# Reading a nanobody interface on a Bordetella protein

An arginine on a target loop meets two kinds of chemistry at once: a binder aspartate pairs with its charge, while a binder phenylalanine rests against it. The target is a putative exported protein from Bordetella, and the binder is a nanobody whose three binding loops, CDR1 to CDR3, face a site made mostly of strands and loops. Nothing here is measured experimentally; structures and binding effects alike are computational predictions.

Target sequence: MRADRHAWLLAACLAPALAAAGPLRVENRLAECVRVQPGLRSVEHNVVLQRFDLTVVRPIGDCGCKSALVAYQASVVREDGTRGASQSGVFGAMRSGPRILPLASDAALLGERPVALGLGCAPAD

Starting nanobody: QLQLVESGGGLVQAGGSMRLSCAASRNIIDDDVGWHRQAPGKQRELVAKIVGDRTYYADSVKGRFTISRDNTKNTVYLQMNSLKVEDTAVYYCAAEEFFNGRSYWGQGTQVTVSS

Backbone model:
């Protein structure tokens, strides 16, 4: 009955890696122009930061954007499928390379829930 | 301003297939697009949607329905296979602008599945 209780406890402790980086769901409206490879998520001064590599395949104007800025919106995905907006902003998409985006101004806003990261054209001026 | 016009609805026998089309009055590359349906006496429900490069389906239609779009034609499609009487409803095309969240709806097209 308790034959592998010690092994069970060790296996259950392997989940720390999941707690360090919650799931990220990228919803890329500009996928024909840019690709996004998510990297590490960190917390600095209680701000949740998400790193990713941006690959620019074509200028985002070819995807209908009016500028070289990509807008992002981060949202927490709740168990019932609803979303809570947490952070939005823009970043430049002229060149490939690393980006760091704030996902939340308070780590408690995200917890360990899935985060949807929407990408699209920045608003026209 | 965005106008959406559905087409392709009608009468079909159970087990059959039907394709709905939704023509948009402007490009919809940066819009989230989808299909909803409303059966008599029931609430409108999501059927399928495209959010960026991802697709989502209601559990009741997974494996039977496929949403797609052709951005060169500003058109969204819903391919419906293995139709059931329970799929009988008015089907609405919908779009939502990414940044401002503004929603647009078509007038709907009737799909009737007979046994």
């Amino acid at each position: 009955m308790r034959a592998d209780r010690h092994a069970w406890l060790l296996a259950a402790c392997l989940a720390p890696a999941l707690a360090a980086a919650g799931p990220l769901r990228v919803e890329n409206r500009l996928a024909e122009c840019v690709r996004v490879q998510p990297g590490l998520r960190s917390v600095e001064h209680n701000v949740v930061l998400q790193r990713f590599d941006l690959t620019v395949v074509r200028p985002i104007g070819d995807c209908g954007c009016k500028s070289a800025l990509v807008a992002y919106q981060a949202s927490v995905v709740r168990e019932d499928g609803t979303r809570g907006a947490s952070q939005s902003g823009v970043f430049g998409a002229m060149r490939s390379g690393p980006r760091i985006l704030p996902l939340a101004s308070d780590a408690a806003l995200l917890g360990e829930r899935p985060v949807a990261l929407g990408l699209g054209c920045a608003p026209a001026d | 301003q965005l106008q959406l016009v559905e087409s392709g609805g009608g009468l079909v026998q159970a087990g059959g297939s039907m394709r709905l089309s939704c023509a948009a009055s402007r490009n919809i590359i940066d819009d989230d697009v989808g299909w909803h349906r409303q059966a008599p006496g029931k609430q409108r429900e999501l059927v399928a949607k495209i959010v960026g490069d991802r697709t989502y389906y209601a559990d009741s239609v997974k494996g039977r329905f496929t949403i797609s779009r052709d951005n060169t034609k500003n058109t969204v499609y819903l391919q419906m296979n293995s139709l059931k009487v329970e799929d009988t409803a008015v089907y609405y095309c919908a779009a939502e602008e990414f940044f401002n969240g503004r929603s647009y709806w078509g007038q709907g097209t009737q799909v009737t599945v007979s046994s």

Numbering runs sequentially along each chain and follows no antibody scheme. Every edit is made in the binder, on the best design so far.

## 1. F98V

Binder F98, in CDR3, lies against target R29 and the strand segments A71–Q73 and G118–G120. Given F98V, the variant is expected to fall far short of the starting design in binding. It cannot be placed reliably on the target, perhaps because valine is too small to cover this broad patch.

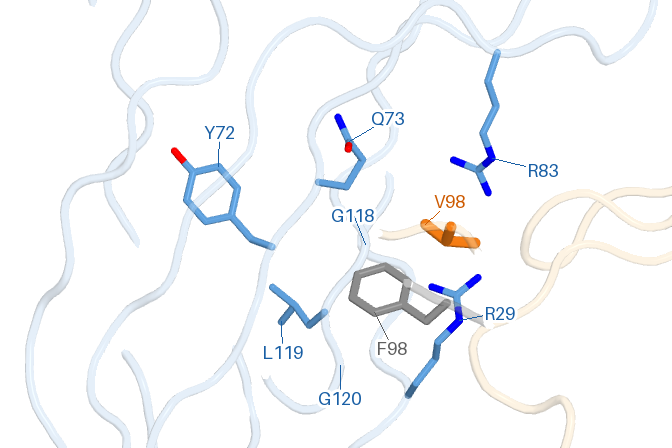
F98V, with the old side chain gray, the new one orange, and target residues, including R29, Y72 and L119, blue. Throughout, dashed lines are the polar contacts of just the one model drawn; the text counts only contacts that most of the models share.

## 2. F99T

Next in CDR3, F99 touches target A71 and P123. F99T is predicted to be roughly neutral for binding and is not kept. Threonine lets go of A71 but still reaches P123, which suggests that the aromatic ring is dispensable here.

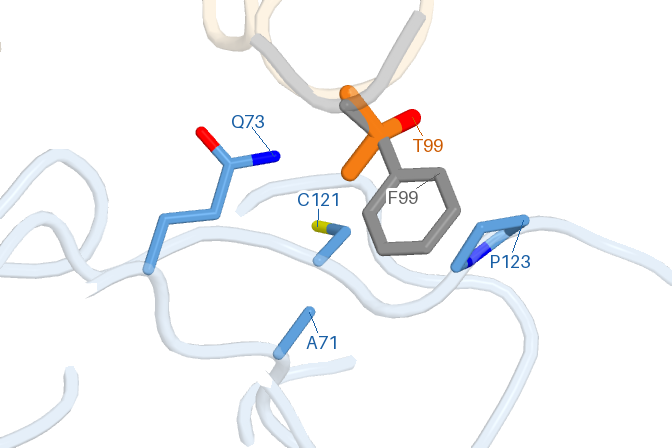
F99T beside target A71, Q73, C121 and P123.

## 3. R54G

In CDR2, R54 rests against target R25 and E27 and hydrogen-bonds to the backbone of target V26. Between the starting design and the R54G variant, the better predicted binder is the starting design. The variant's position on the target is uncertain, but removing the side chain probably costs both packing and hydrogen bonding.

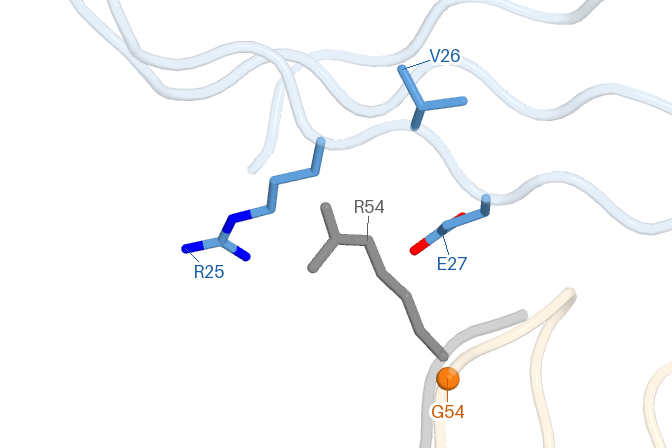
R54G beside target R25, V26 and E27.

## 4. Y56F

Y56, also in CDR2, hydrogen-bonds to target E27. Following Y56F, the modelled complex shows impaired binding. No dependable arrangement emerges, but since the edit removes only a hydroxyl, the bond to E27 is the likely loss.

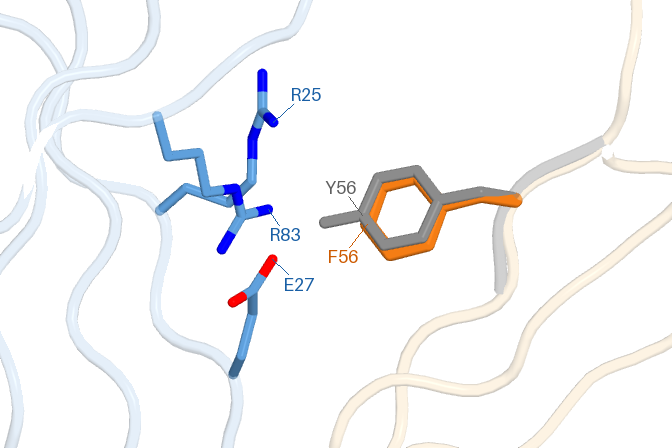
Y56F, laid onto the earlier design's pose, with target R25, E27 and R83.

## 5. F98L

Leucine now replaces binder F98, the ring spanning target R29, A71–Q73 and G118–G120. After F98L, the binder is predicted to suffer a large loss in affinity. Its contacts cannot be assigned with confidence. Leucine is larger than valine and still hydrophobic, so the patch seems to need more than an oily side chain.

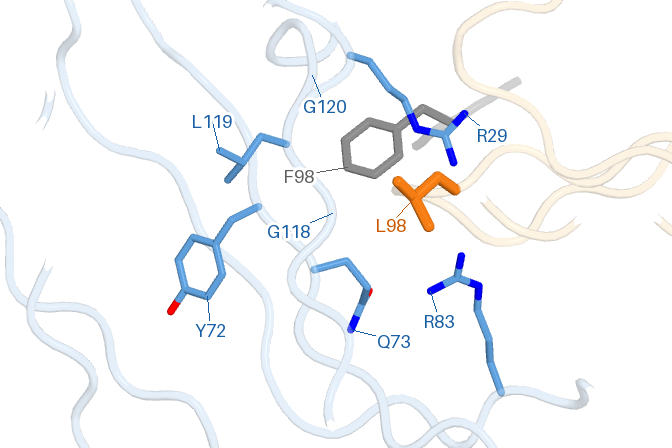
F98L among target residues including R29, Y72, Q73 and L119.

## 6. D53L

D53 of CDR2 bonds backbone to backbone with target N28, makes a further hydrogen bond to that backbone, and nestles against target N28 and A31. Given D53L, the variant is expected to bind far less well than the starting design. It finds no convincing placement, plausibly because leucine puts nonpolar bulk where the target backbone needs a polar partner.

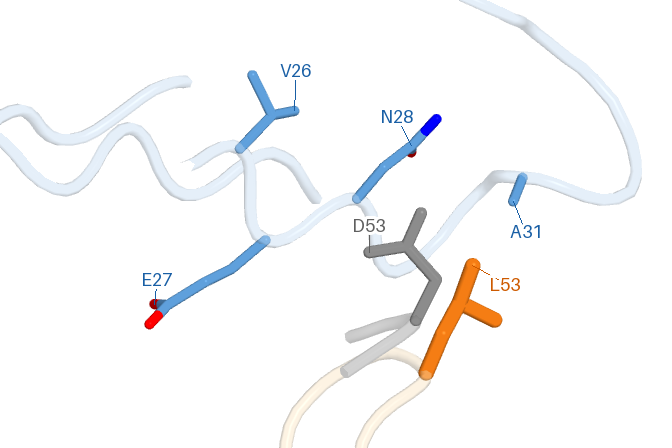
D53L beside target V26, E27, N28 and A31.

## 7. F99L

Binder F99, against target A71 and P123, becomes leucine. F99L is predicted to be favorable for binding, and this variant becomes the best design so far.

L99 touches P123. Elsewhere, binder D30 loses its hydrogen bond to the target C121 backbone, and binder F98 loses contact with target Q73. These contacts do not explain the gain, though leucine may suit the proline surface better than a rigid ring or a small, polar threonine.

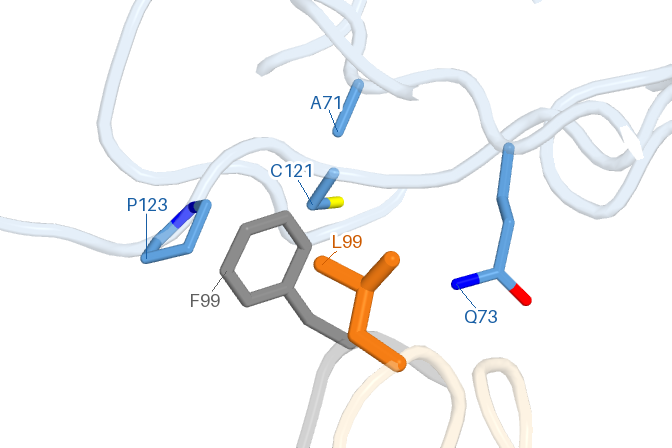
F99L beside target A71, Q73, C121 and P123.

## 8. D53G

With F99L carried forward, glycine replaces binder D53, the partner of target N28 and A31. Of the best design so far and the D53G variant, the former is by far the better predicted binder. G53 holds no lasting contact with the target. Even the backbone pairing goes, suggesting that the aspartate helps hold this loop in position.

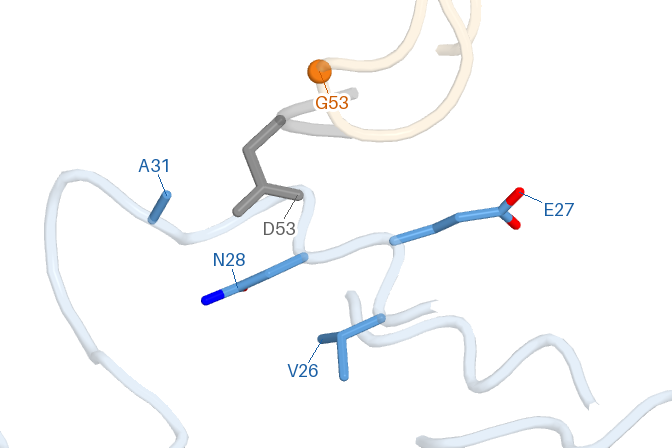
D53G beside target V26, E27, N28 and A31.

## 9. I29V

I29, in CDR1, only grazes target R29 and C63. Following I29V, computed binding is essentially unchanged, and isoleucine stays. Valine brushes C63 alone; with such light contact, trimming one carbon probably matters little.

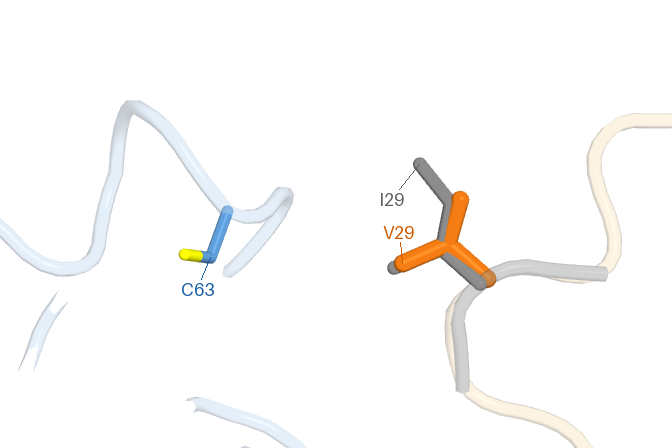
I29V beside target C63.

## 10. D53T

Threonine replaces binder D53, which hydrogen-bonds to target N28 and touches target A31. After D53T, predicted affinity drops far below that of the best design so far.

T53 keeps the backbone pairing with N28 but loses the additional hydrogen bond and the packing. Binder R54 also loses its bond to target V26. A branched, neutral side chain apparently cannot stand in for aspartate, even when polar.

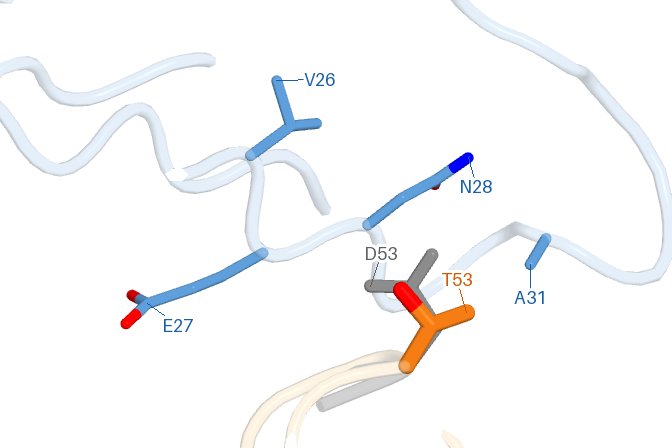
D53T beside target V26, E27, N28 and A31.

## 11. V51Y

V51 of CDR2 sits against target E27. Given V51Y, the variant is expected to fall short of the best design so far in binding.

Tyrosine still touches E27, and binder D30 regains its bond to target C121. However, binder Y56 loses its bond to E27, and binder D53 parts from target A31. The larger ring probably crowds its CDR2 neighbours.

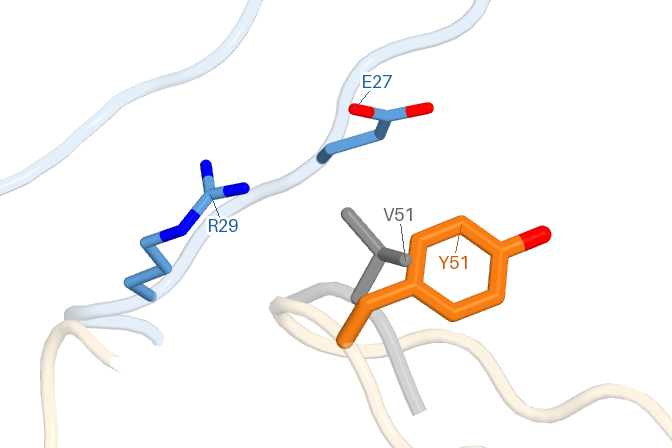
V51Y beside target E27 and R29.

## 12. D32S

In CDR1, D32 forms a salt bridge with target R29. D32S is computed to be about neutral for binding and is not adopted.

Serine scarcely reaches R29, but binder D30 gains a backbone hydrogen bond to that arginine, and binder Y56 settles against target E27. Binder K49 also comes near target R83, another positive charge. Either these shifts offset one another or the salt bridge contributes little.

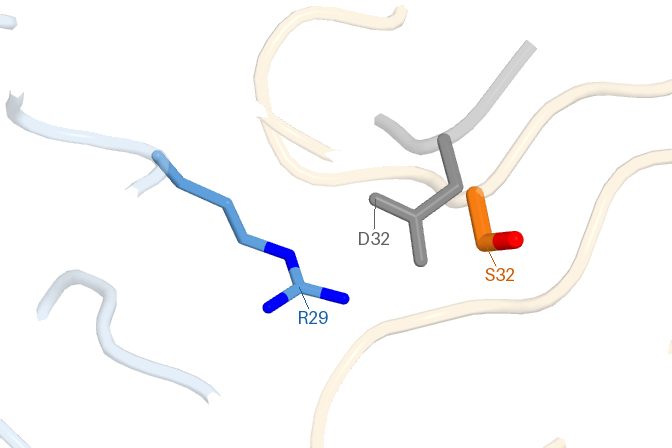
D32S beside target R29.

## 13. R54Y

Binder R54, which lies along target R25 and E27 and bonds to the target V26 backbone, becomes tyrosine. Between the best design so far and the R54Y variant, the predictions favor the former.

Y54 touches R25, V26 and E27 but lacks the hydrogen bond, while binder D30 recovers its bond to target C121. Together with R54G, this suggests that packing cannot replace arginine's bond to the backbone.

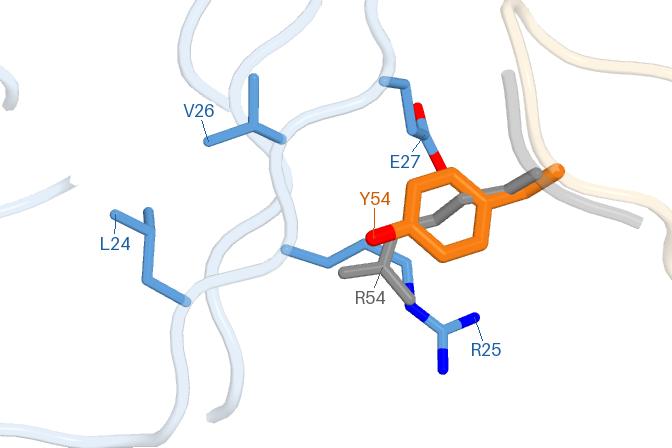
R54Y beside target L24, R25, V26 and E27.

## 14. F98M

Binder F98 currently covers target R29, A71 and G118–G120. Following F98M, the modelled complex shows severely impaired binding.

Methionine reaches the same residues, and binder D30 regains its bond to target C121, so the contacts alone do not explain the loss. Taken with valine and leucine, the result points to a need for a flat, rigid aromatic face.

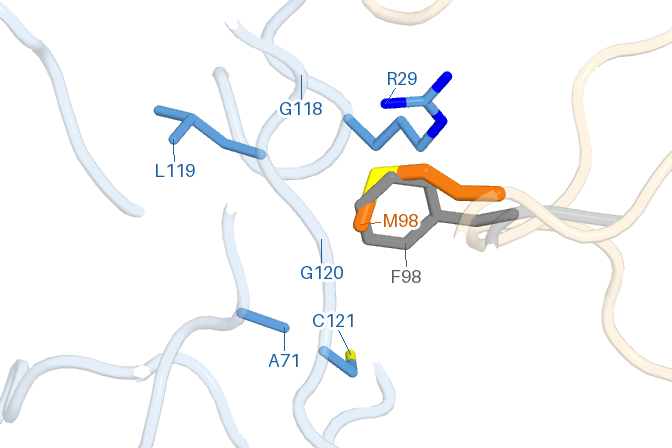
F98M among target R29, A71 and G118–C121.

## 15. D30N

In the best design so far, D30 of CDR1 touches target C121 without hydrogen-bonding to it. After D30N, the binder is predicted to show a large gain in affinity, and the edit is carried forward.

N30 keeps that contact and hydrogen-bonds to the C121 backbone. Binder F98 regains target Q73, although binder R54 now sits near the like charge of target R25. Several variants with weaker predicted binding also restore a bond to C121, so its mere presence is not enough. The advantage may come from shedding the negative charge, or from the amide's ability to donate a hydrogen bond.

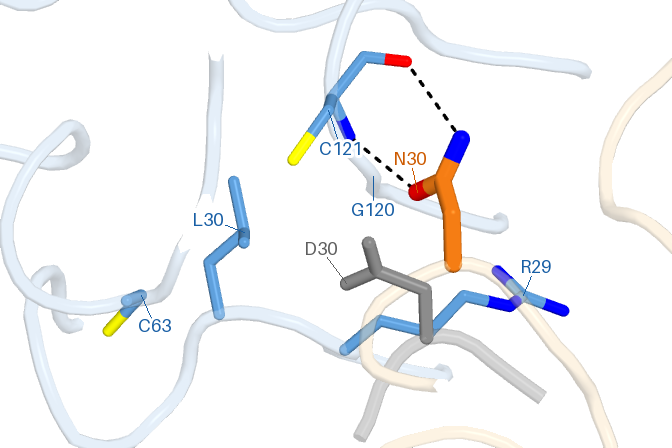
D30N among target R29, L30, C63, G120 and C121.

## 16. D53T

With N30 in the binder, threonine again replaces D53 at its contact with target N28 and A31. Given D53T, the variant is expected to fall far short of the best design so far in binding. T53 retains only the backbone pairing with N28, so the change in CDR1 does not appear to relax the need for aspartate.

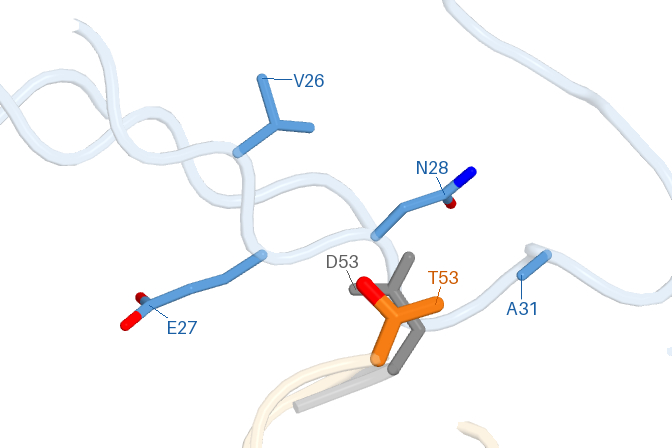
D53T beside target V26, E27, N28 and A31.

## What this target wants from a binder

The best design overall is D30N/F99L. It is predicted to bind far better than the start, with a confidently modelled interface.

Final sequence: QLQLVESGGGLVQAGGSMRLSCAASRNIINDDVGWHRQAPGKQRELVAKIVGDRTYYADSVKGRFTISRDNTKNTVYLQMNSLKVEDTAVYYCAAEEFLNGRSYWGQGTQVTVSS

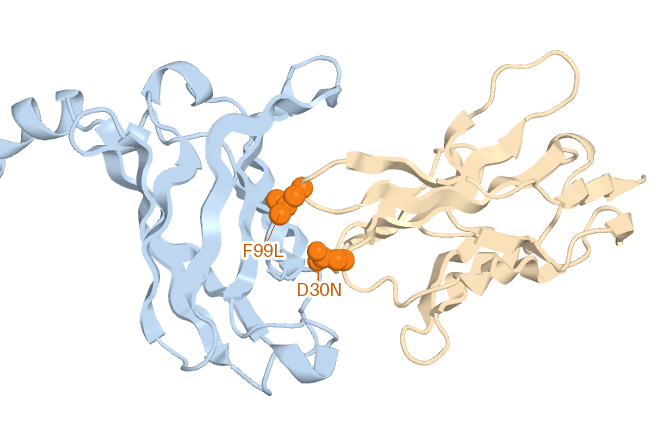
The whole final complex, with the target pale blue, the binder pale orange, and the edited side chains N30 and L99 as orange spheres.

The predictions favor two anchors in the binder: phenylalanine at 98, spread over target R29 and the neighbouring strands, and aspartate at 53, against the backbone of target N28. Every replacement tried at either position carries a large predicted cost.

Around these anchors, they favor well-placed hydrogen bonds: binder N30 to the target C121 backbone, binder R54 to the target V26 backbone, and binder Y56 to target E27. Compact valine is preferred to tyrosine at binder position 51. At 99, leucine does best of the residues tried, lying against target Q73 and P123 in the final design. Binder positions 29 and 32 tolerate the smaller side chains tried there.

The predictions argue against trading the binder's ring at 98 for a nonaromatic side chain, stripping hydrogen-bonding groups from CDR2, or crowding that loop with bulk at 51.